Editing a minibinder against a TusA family protein, one residue at a time

The target is a sulfurtransferase TusA family protein, and the sequence here may be one domain of it: MGEAGEGHGITHRLDVLGFNCPVPVAKTREALEELANGNVLEVLADDPETLQDMPLLIGRGPHALLEVNKEEGEIRFVIEVKA

The binder is a 63-residue minibinder, which starts out as: SLHINMPNVVAVVDGGIVVIRYKDATDEQMRRALRRILRYLEKNGITKFRMIPEDDEDLPANQ

Here is the predicted structure of the unmutated complex.
Amino acid sequence: MGEAGEGHGITHRLDVLGFNCPVPVAKTREALEELANGNVLEVLADDPETLQDMPLLIGRGPHALLEVNKEEGEIRFVIEVKA
Amino acid sequence: SLHINMPNVVAVVDGGIVVIRYKDATDEQMRRALRRILRYLEKNGITKFRMIPEDDEDLPANQ
């Protein structure tokens, strides 16, 4: 996970392309634990299981899932951190 | 639109907006609701959506 160098909206990015369950969710959980209230995490994944697993993870916690965009086998999640 | 009213989970899906409310829902209950939501989105060709979790204070009591 790294800081985004640009603009409002996305503050951090996590690239988990090529990883399968449970790695994308586990890495997202770890990243969210390190972020501060108001940070916005973009996660890029290509494991279709993330479509169910990511909303489940976020729904259990205080964070908001602002966007899910599935395009051409890639899935982008935008998560607003509430800590 | 899709309306889900399951034990501990209430959700409304309208276009690309998923509003979900829950209280003390198990992982199984959440997965069940998510599968229905995702099936609906796919069936309607929706590839970009947001999910807005809400506090469960407005859900029917199930306790």
């Amino acid at each position: 996970m790294g800081e985004a160098g640009e603009g409002h909206g996305i503050t951090h990015r996590l690239d988990v392309l090529g990883f399968n369950c449970p790695v994308p969710v586990a890495k997202t959980r770890e990243a969210l634990e390190e972020l501060a209230n108001g940070n916005v995490l973009e996660v890029l994944a290509d494991d279709p299981e993330t479509l169910q697993d990511m909303p489940l993870l976020i729904g259990r916690g205080p964070h908001a899932l602002l966007e899910v965009n599935k395009e051409e086998g890639e899935i982008r999640f935008v998560i607003e951190v509430k800590a | 639109s899709l309306h889900i009213n399951m034990p501990n989970v209430v959700a409304v899906v309208d276009g690309g907006i998923v509003v979900i409310r829950y209280k003390d829902a198990t992982d199984e209950q959440m997965r069940r609701a998510l599968r229905r939501i995702l099936r609906y989105l796919e069936k309607n060709g929706i590839t970009k959506f947001r999910m807005i979790p809400e506090d469960d204070e407005d859900l029917p009591a199930n306790q």

Everything below, structures and gains and losses alike, is computed rather than measured, so whether any of these designs really binds is unknown.

If we swap Tyr22 to Val, does the binder hold onto the target any differently? Yes, it is predicted to hold on much better, and Val22 joins the working design. Residue 22 sits on a binder strand at the rim of the interface, where Tyr only grazes the target's Gly59, and Val does the same. The one new contact is elsewhere, between the binder's Met51 and the target's Ile58. The contacts don't really account for such a large gain; perhaps a smaller side chain simply fits this edge more easily.

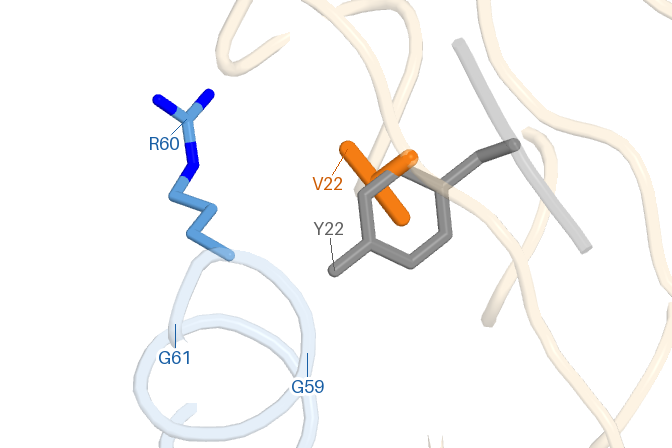
Tyr22 to Val, with the old side chain in gray, the new one in orange and the target's Gly59, Arg60 and Gly61 in blue. Dashes in these pictures mark polar contacts in a single prediction; some don't hold up in repeat predictions, and the text doesn't count them.

What happens to binding if we go with Asp27 to Arg? It gets much weaker, according to the model, so Asp27 stays. This residue is on the binder's first helix, where its negative charge forms a salt bridge with the target's Arg60. The new Arg turns to the target's Glu49 and Asp53 instead and lies against Leu56, while neighboring Thr26 loses its backbone hydrogen bond to Arg60. The likely problem is charge: a positive side chain can't pair with Arg60, and the new salt bridges don't seem to make up for that.

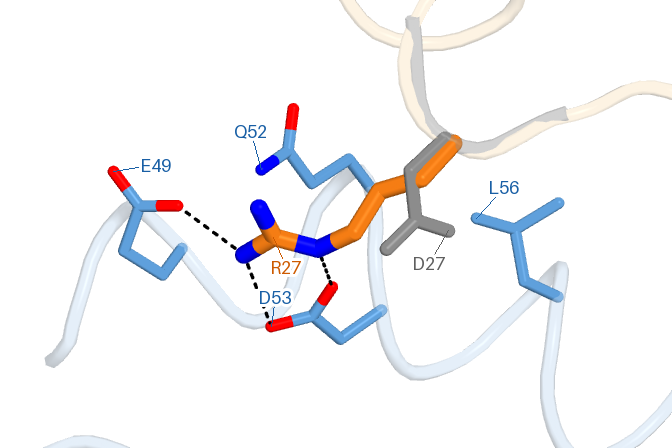
Asp27 to Arg, with the old binder laid onto the new pose, near the target's Glu49, Gln52, Asp53 and Leu56.

Is Met30 to Leu harmful or helpful to the complex with the target? Neither; the prediction is roughly neutral, and the working design keeps Met30. One helical turn on from Asp27, Met30 rests on the target's Leu56, Gly59 and Arg60. Leu still covers Leu56 and Arg60 but gives up Gly59. Both side chains are hydrophobic and similar in size, which probably explains why so little changes.

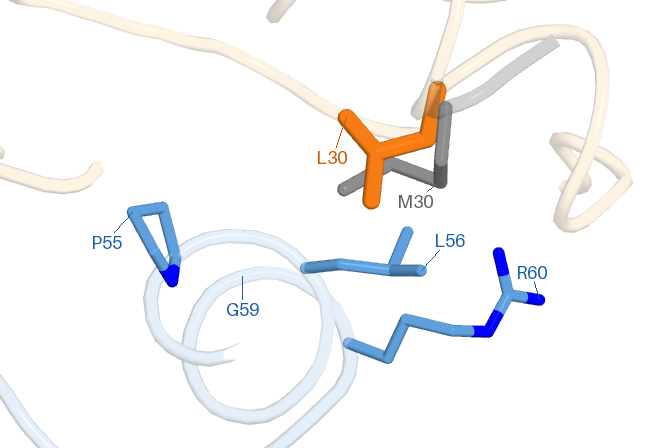
Met30 to Leu, beside the target's Pro55, Leu56, Gly59 and Arg60.

Tighter or looser binding after Leu38 to Ile? Much looser, the model suggests, so Leu38 remains. It lies further along the same helix, against the target's Leu51 and Gln52. Ile is just as greasy and just as large, and it is modelled touching the same two residues. The contacts therefore don't explain the loss; all we can say is that the change of shape is predicted to be costly.

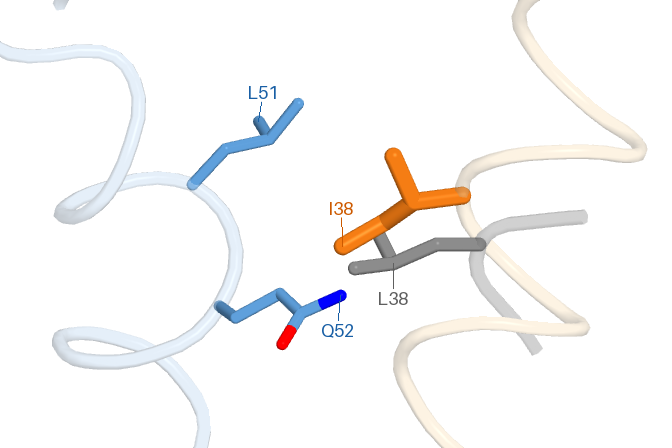
Leu38 to Ile, facing the target's Leu51 and Gln52.

How does the Lys48 to Ile mutant fare against the target compared with the working design? Much worse, by prediction, and Lys48 stays. This residue is on the binder's last strand, where it reaches the target's Glu67 and Asn69. With Ile, the model no longer settles on a binding arrangement it trusts, so there are no new contacts worth reading. A plausible reason is polarity: a greasy side chain has little to offer an acidic residue and an amide.

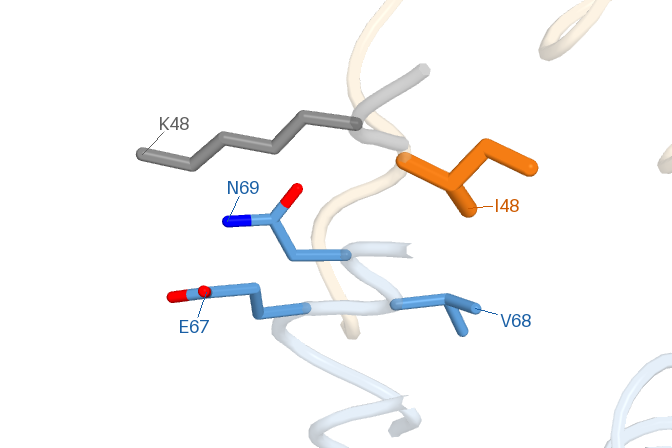
Lys48 to Ile, with the mutant laid onto the earlier design's pose, near the target's Glu67, Val68 and Asn69.

Does Leu34 to Phe improve complementarity at the interface with the target? No, binding is predicted to worsen a great deal, and Leu34 is kept. Leu34 sits mid-helix, touching the target's Gln52, Pro55 and Leu56. Phe keeps the last two but loses Gln52, even as the binder's Met51 picks up Gly59. The larger ring is probably hard to accommodate between the helix and the target.

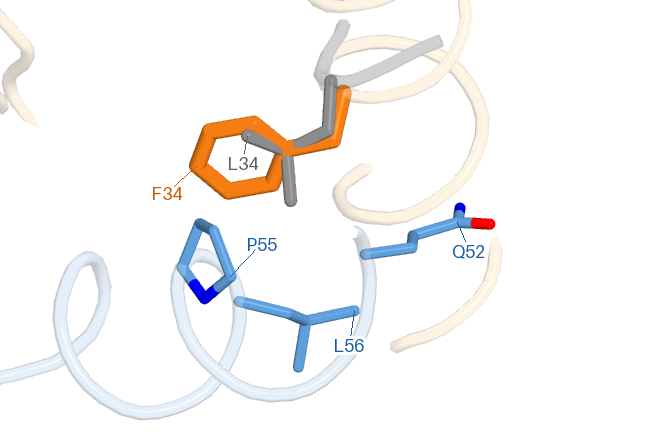
Leu34 to Phe, among the target's Gln52, Pro55 and Leu56.

If we put Trp at that same position, Leu34 to Trp, does the binder hold on any differently? Yes, it is expected to lose hold, and again Leu34 stays. Of the three target residues Leu34 touches, Trp keeps only Pro55. Away from the edit, the binder's Pro53 also drops its contact with the target's Ala64. Excess bulk is again the simplest reading.

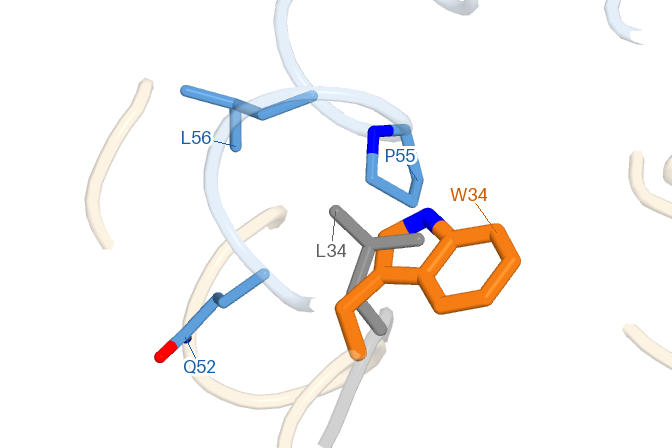
Leu34 to Trp, among the target's Gln52, Pro55 and Leu56.

What happens to binding if we go with Phe49 to Tyr? It improves, the model says, and Tyr49 enters the working design. Residue 49 is on the last strand, pairing backbone to backbone with the target's Val68 and resting its ring there too. Tyr does both jobs unchanged. Nearby, the side chain of the binder's Arg50 gains a hydrogen bond to the backbone of the target's Leu66, while Leu38 loses Leu51 and Thr47 loses its backbone pairing with Lys70. With contacts both won and lost, the cause of the gain stays unclear.

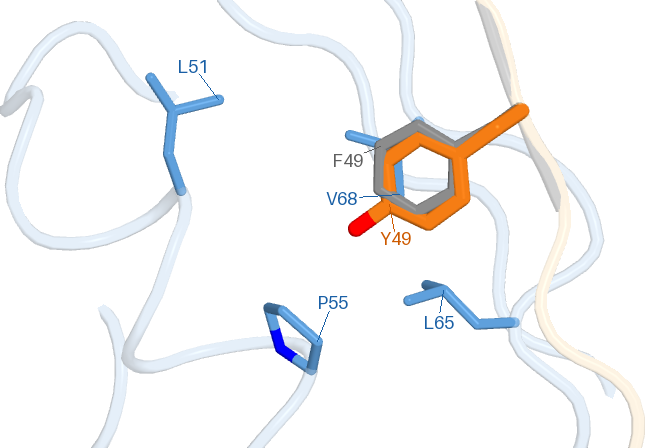
Phe49 to Tyr, near the target's Leu51, Pro55, Leu65 and Val68.

Is Leu34 to Ala harmful or helpful to the complex with the target? Harmful, and by a wide margin in the predictions, so Leu34 stays once more. In the current model Leu34 touches Pro55 and Leu56; the much shorter Ala reaches only Leu56. Two other binder residues lose polar contacts, Arg31 with the target's Asp53 and Arg50 with the backbone of Leu66, while Met30 and Met51 gain Arg60 and Gly59. Ala is probably too small to fill the space here.

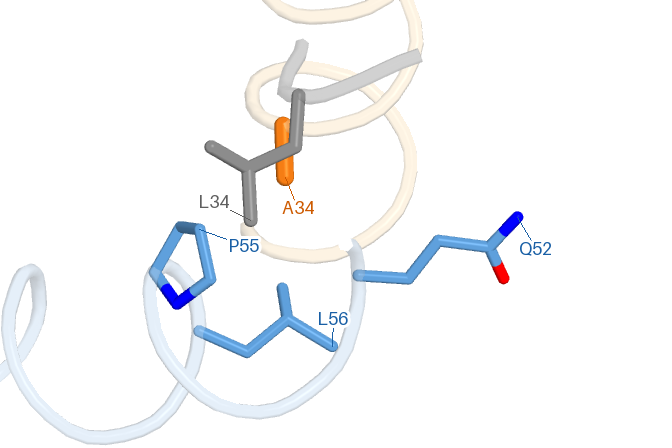
Leu34 to Ala, among the target's Gln52, Pro55 and Leu56.

Tighter or looser binding after Pro53 to Phe? Tighter, by prediction, and Phe53 is carried forward. At the far end of the last strand, Pro53 leans on the target's His63 and Ala64. Phe53 lies instead against Pro55 and Gly59, closer to where the binder's helix sits. Around it, Asp27 now touches Leu56, Leu34 trades Leu56 for Gln52, and Leu38 meets Leu51, though Met30 loses Gly59 and Arg50 loses its hydrogen bond to Leu66. A large aromatic ring likely offers more greasy surface than Pro.

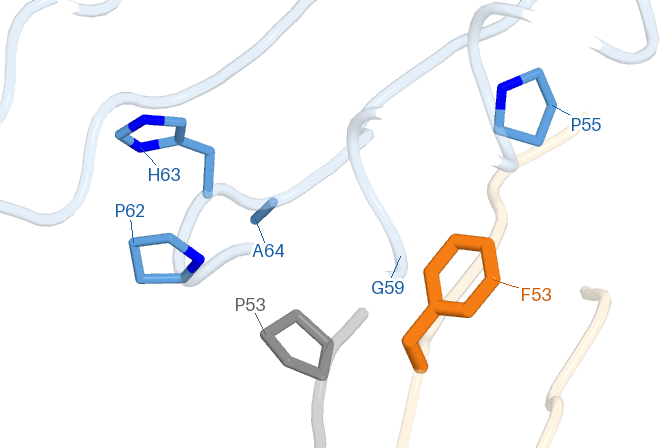
Pro53 to Phe, near the target's Pro55, Gly59, Pro62, His63 and Ala64.

How does the Arg31 to Tyr mutant fare against the working design? About equally, in the model's view, so Arg31 stays. On the helix, Arg31 forms a salt bridge with the target's Asp53 and lies along Leu56. Tyr replaces the salt bridge with a hydrogen bond to Asp53, keeps Leu56 and adds Gln52. Both side chains combine a polar group with some greasy surface, which may be why the swap evens out.

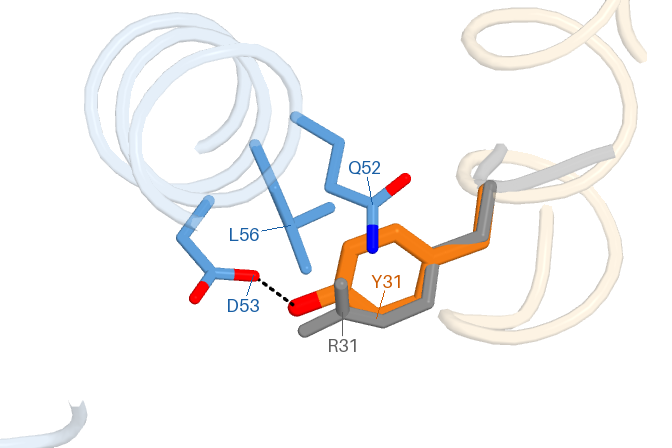
Arg31 to Tyr, near the target's Gln52, Asp53 and Leu56.

Does Lys48 to Arg improve complementarity at the interface? No, predicted binding is essentially unchanged, and Lys48 is retained. Here Lys48 touches the target's Glu67 and Asn69 and forms a salt bridge with Glu67. Arg repeats every one of those contacts, as we might expect from another long, positively charged side chain.

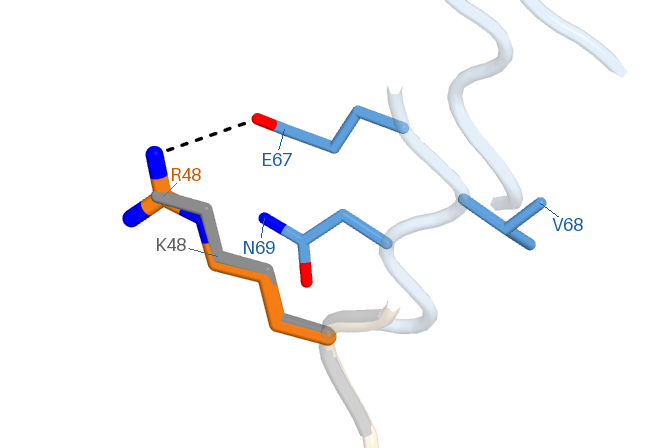
Lys48 to Arg, near the target's Glu67, Val68 and Asn69.

If we reverse an earlier edit, Tyr49 to Phe, does the binder hold on any differently? Not really; the prediction is about the same, and Tyr49 stays. Phe keeps both the backbone pairing and the ring contact with Val68, and the binder's Arg35 now touches Gln52. Whatever Tyr brought earlier isn't clearly needed now that Phe53 is in place. Either aromatic ring seems to serve.

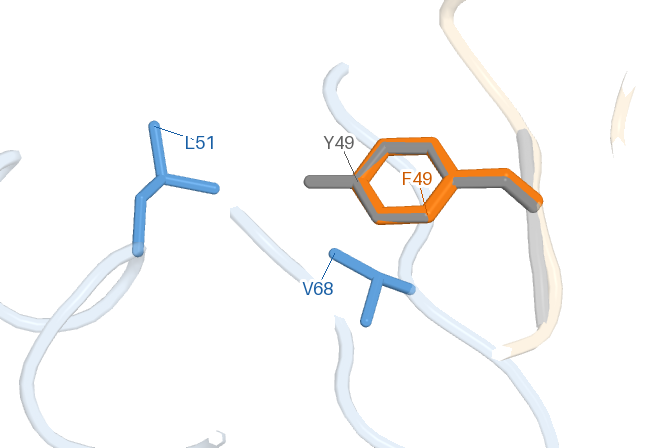
Tyr49 to Phe, near the target's Leu51 and Val68.

What happens to binding if we go with Val10 to Glu? Nothing much; it is predicted to be roughly unchanged, and Val10 stays. This residue is on a binder strand with no steady contact to the target, and Glu makes none either. Adding a charge out here probably matters little because the target is out of reach.

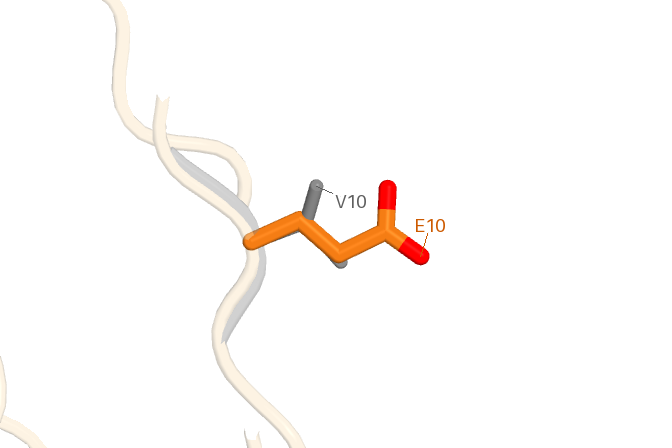
Val10 to Glu, where no target residue is close enough to be drawn.

Is Arg50 to Lys harmful or helpful to the complex? Roughly neutral, as modelled, so Arg50 remains. On the last strand, Arg50 lies against the target's Leu66, and Lys does likewise. Both have a long, flexible chain and a positive charge, so the match is unsurprising.

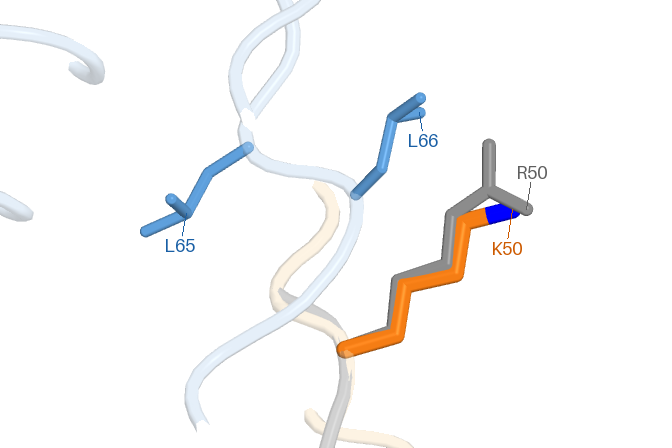
Arg50 to Lys, near the target's Leu65 and Leu66.

Tighter or looser binding after Leu34 to Thr? Neither, really, according to the prediction, and Leu34 is kept. Thr holds the same two target residues that Leu34 touches in this design, Gln52 and Pro55. Next door, Arg31 swaps its salt bridge with Asp53 for contacts with Gln52, including a backbone hydrogen bond. Thr's intermediate size may be enough to keep the spot covered.

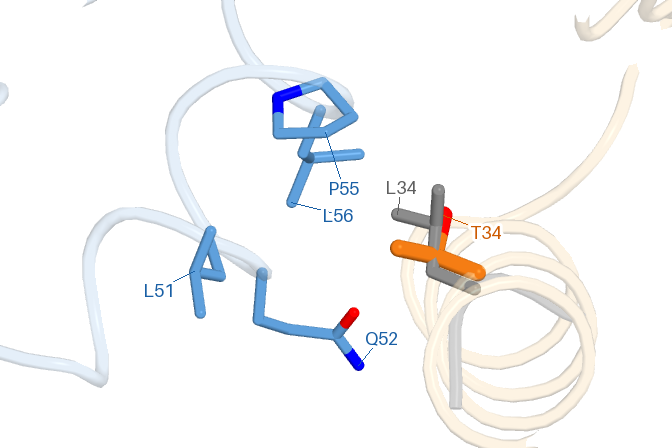
Leu34 to Thr, near the target's Leu51, Gln52, Pro55 and Leu56.

How does Met30 to Leu fare when tried again, now with Tyr49 and Phe53 present? About equally, the model says, and Met30 stays. Both side chains rest on the target's Leu56. Nearby, Arg35 gains Gln52 while Leu34 gives it up. As before, one medium-sized hydrophobic side chain seems to stand in for the other.

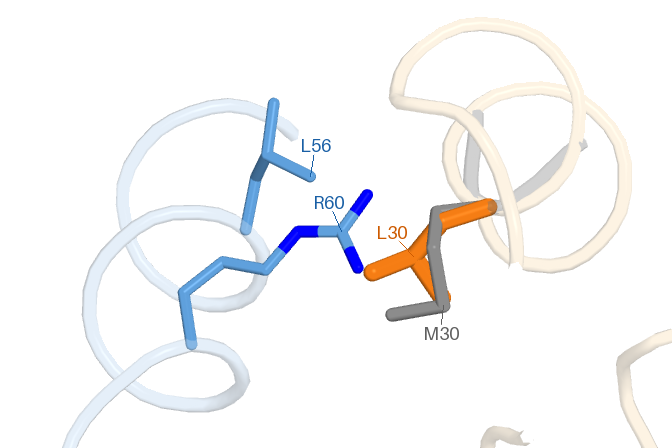
Met30 to Leu in the later design, near the target's Leu56 and Arg60.

Does Lys48 to Thr improve complementarity at the interface? No, predicted binding stays about the same, and Lys48 is kept. Thr gives up the salt bridge with Glu67 but still touches that residue, and it forms a hydrogen bond to Asn69. Staying polar may matter more here than carrying a charge.

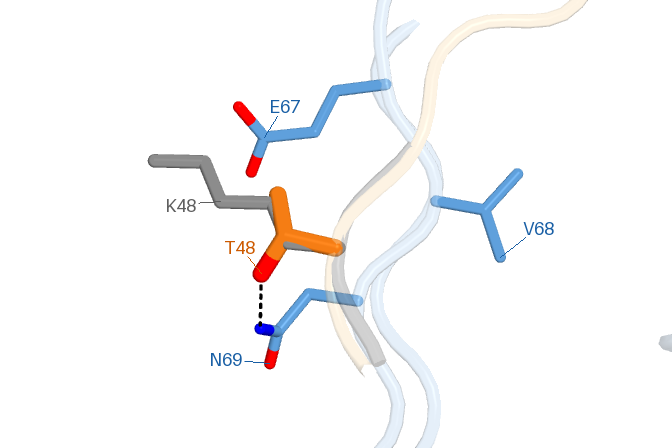
Lys48 to Thr, near the target's Glu67, Val68 and Asn69.

The best design overall therefore carries three edits, Tyr22 to Val, Phe49 to Tyr and Pro53 to Phe, and is predicted to bind far better than the starting one: SLHINMPNVVAVVDGGIVVIRVKDATDEQMRRALRRILRYLEKNGITKYRMIFEDDEDLPANQ

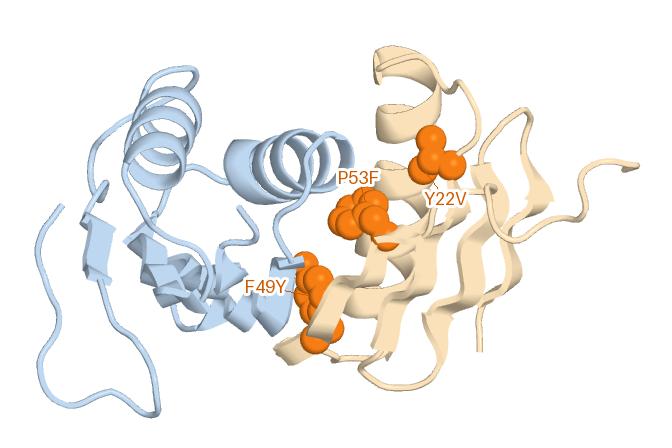
The whole final complex, with the target in pale blue, the binder in pale orange and the side chains that differ from the start as orange spheres.

So what does this target want from a binder? The predictions favor two surfaces working together: a helix laid against the target's Leu51 to Arg60 stretch, and a strand paired with its Leu65 to Lys70 edge.

On the helix, position 27 favors a negative charge to meet the target's Arg60; avoid a positive one. Position 30 wants a medium-sized hydrophobic, Met or Leu. Position 31 accepts Arg or Tyr, either of which can reach Asp53. Position 34 calls for moderate size: Phe, Trp and Ala all fared worse, while Thr matched Leu, though only in the later design. At position 38, keep Leu and avoid Ile, even though the contacts don't say why.

On the strand, position 48 favors a polar side chain, since Lys, Arg and Thr fared alike. Ile fared badly there, though in an earlier design. Position 49 wants an aromatic ring over Val68, with Tyr's edge over Phe seen in only one of two comparisons. Position 50 takes Arg or Lys along Leu66, and position 53 favors Phe over Pro, against Pro55 and Gly59.

Away from the center, Val is strongly favored over Tyr at position 22 for reasons the contacts leave open, and position 10 appears free to vary.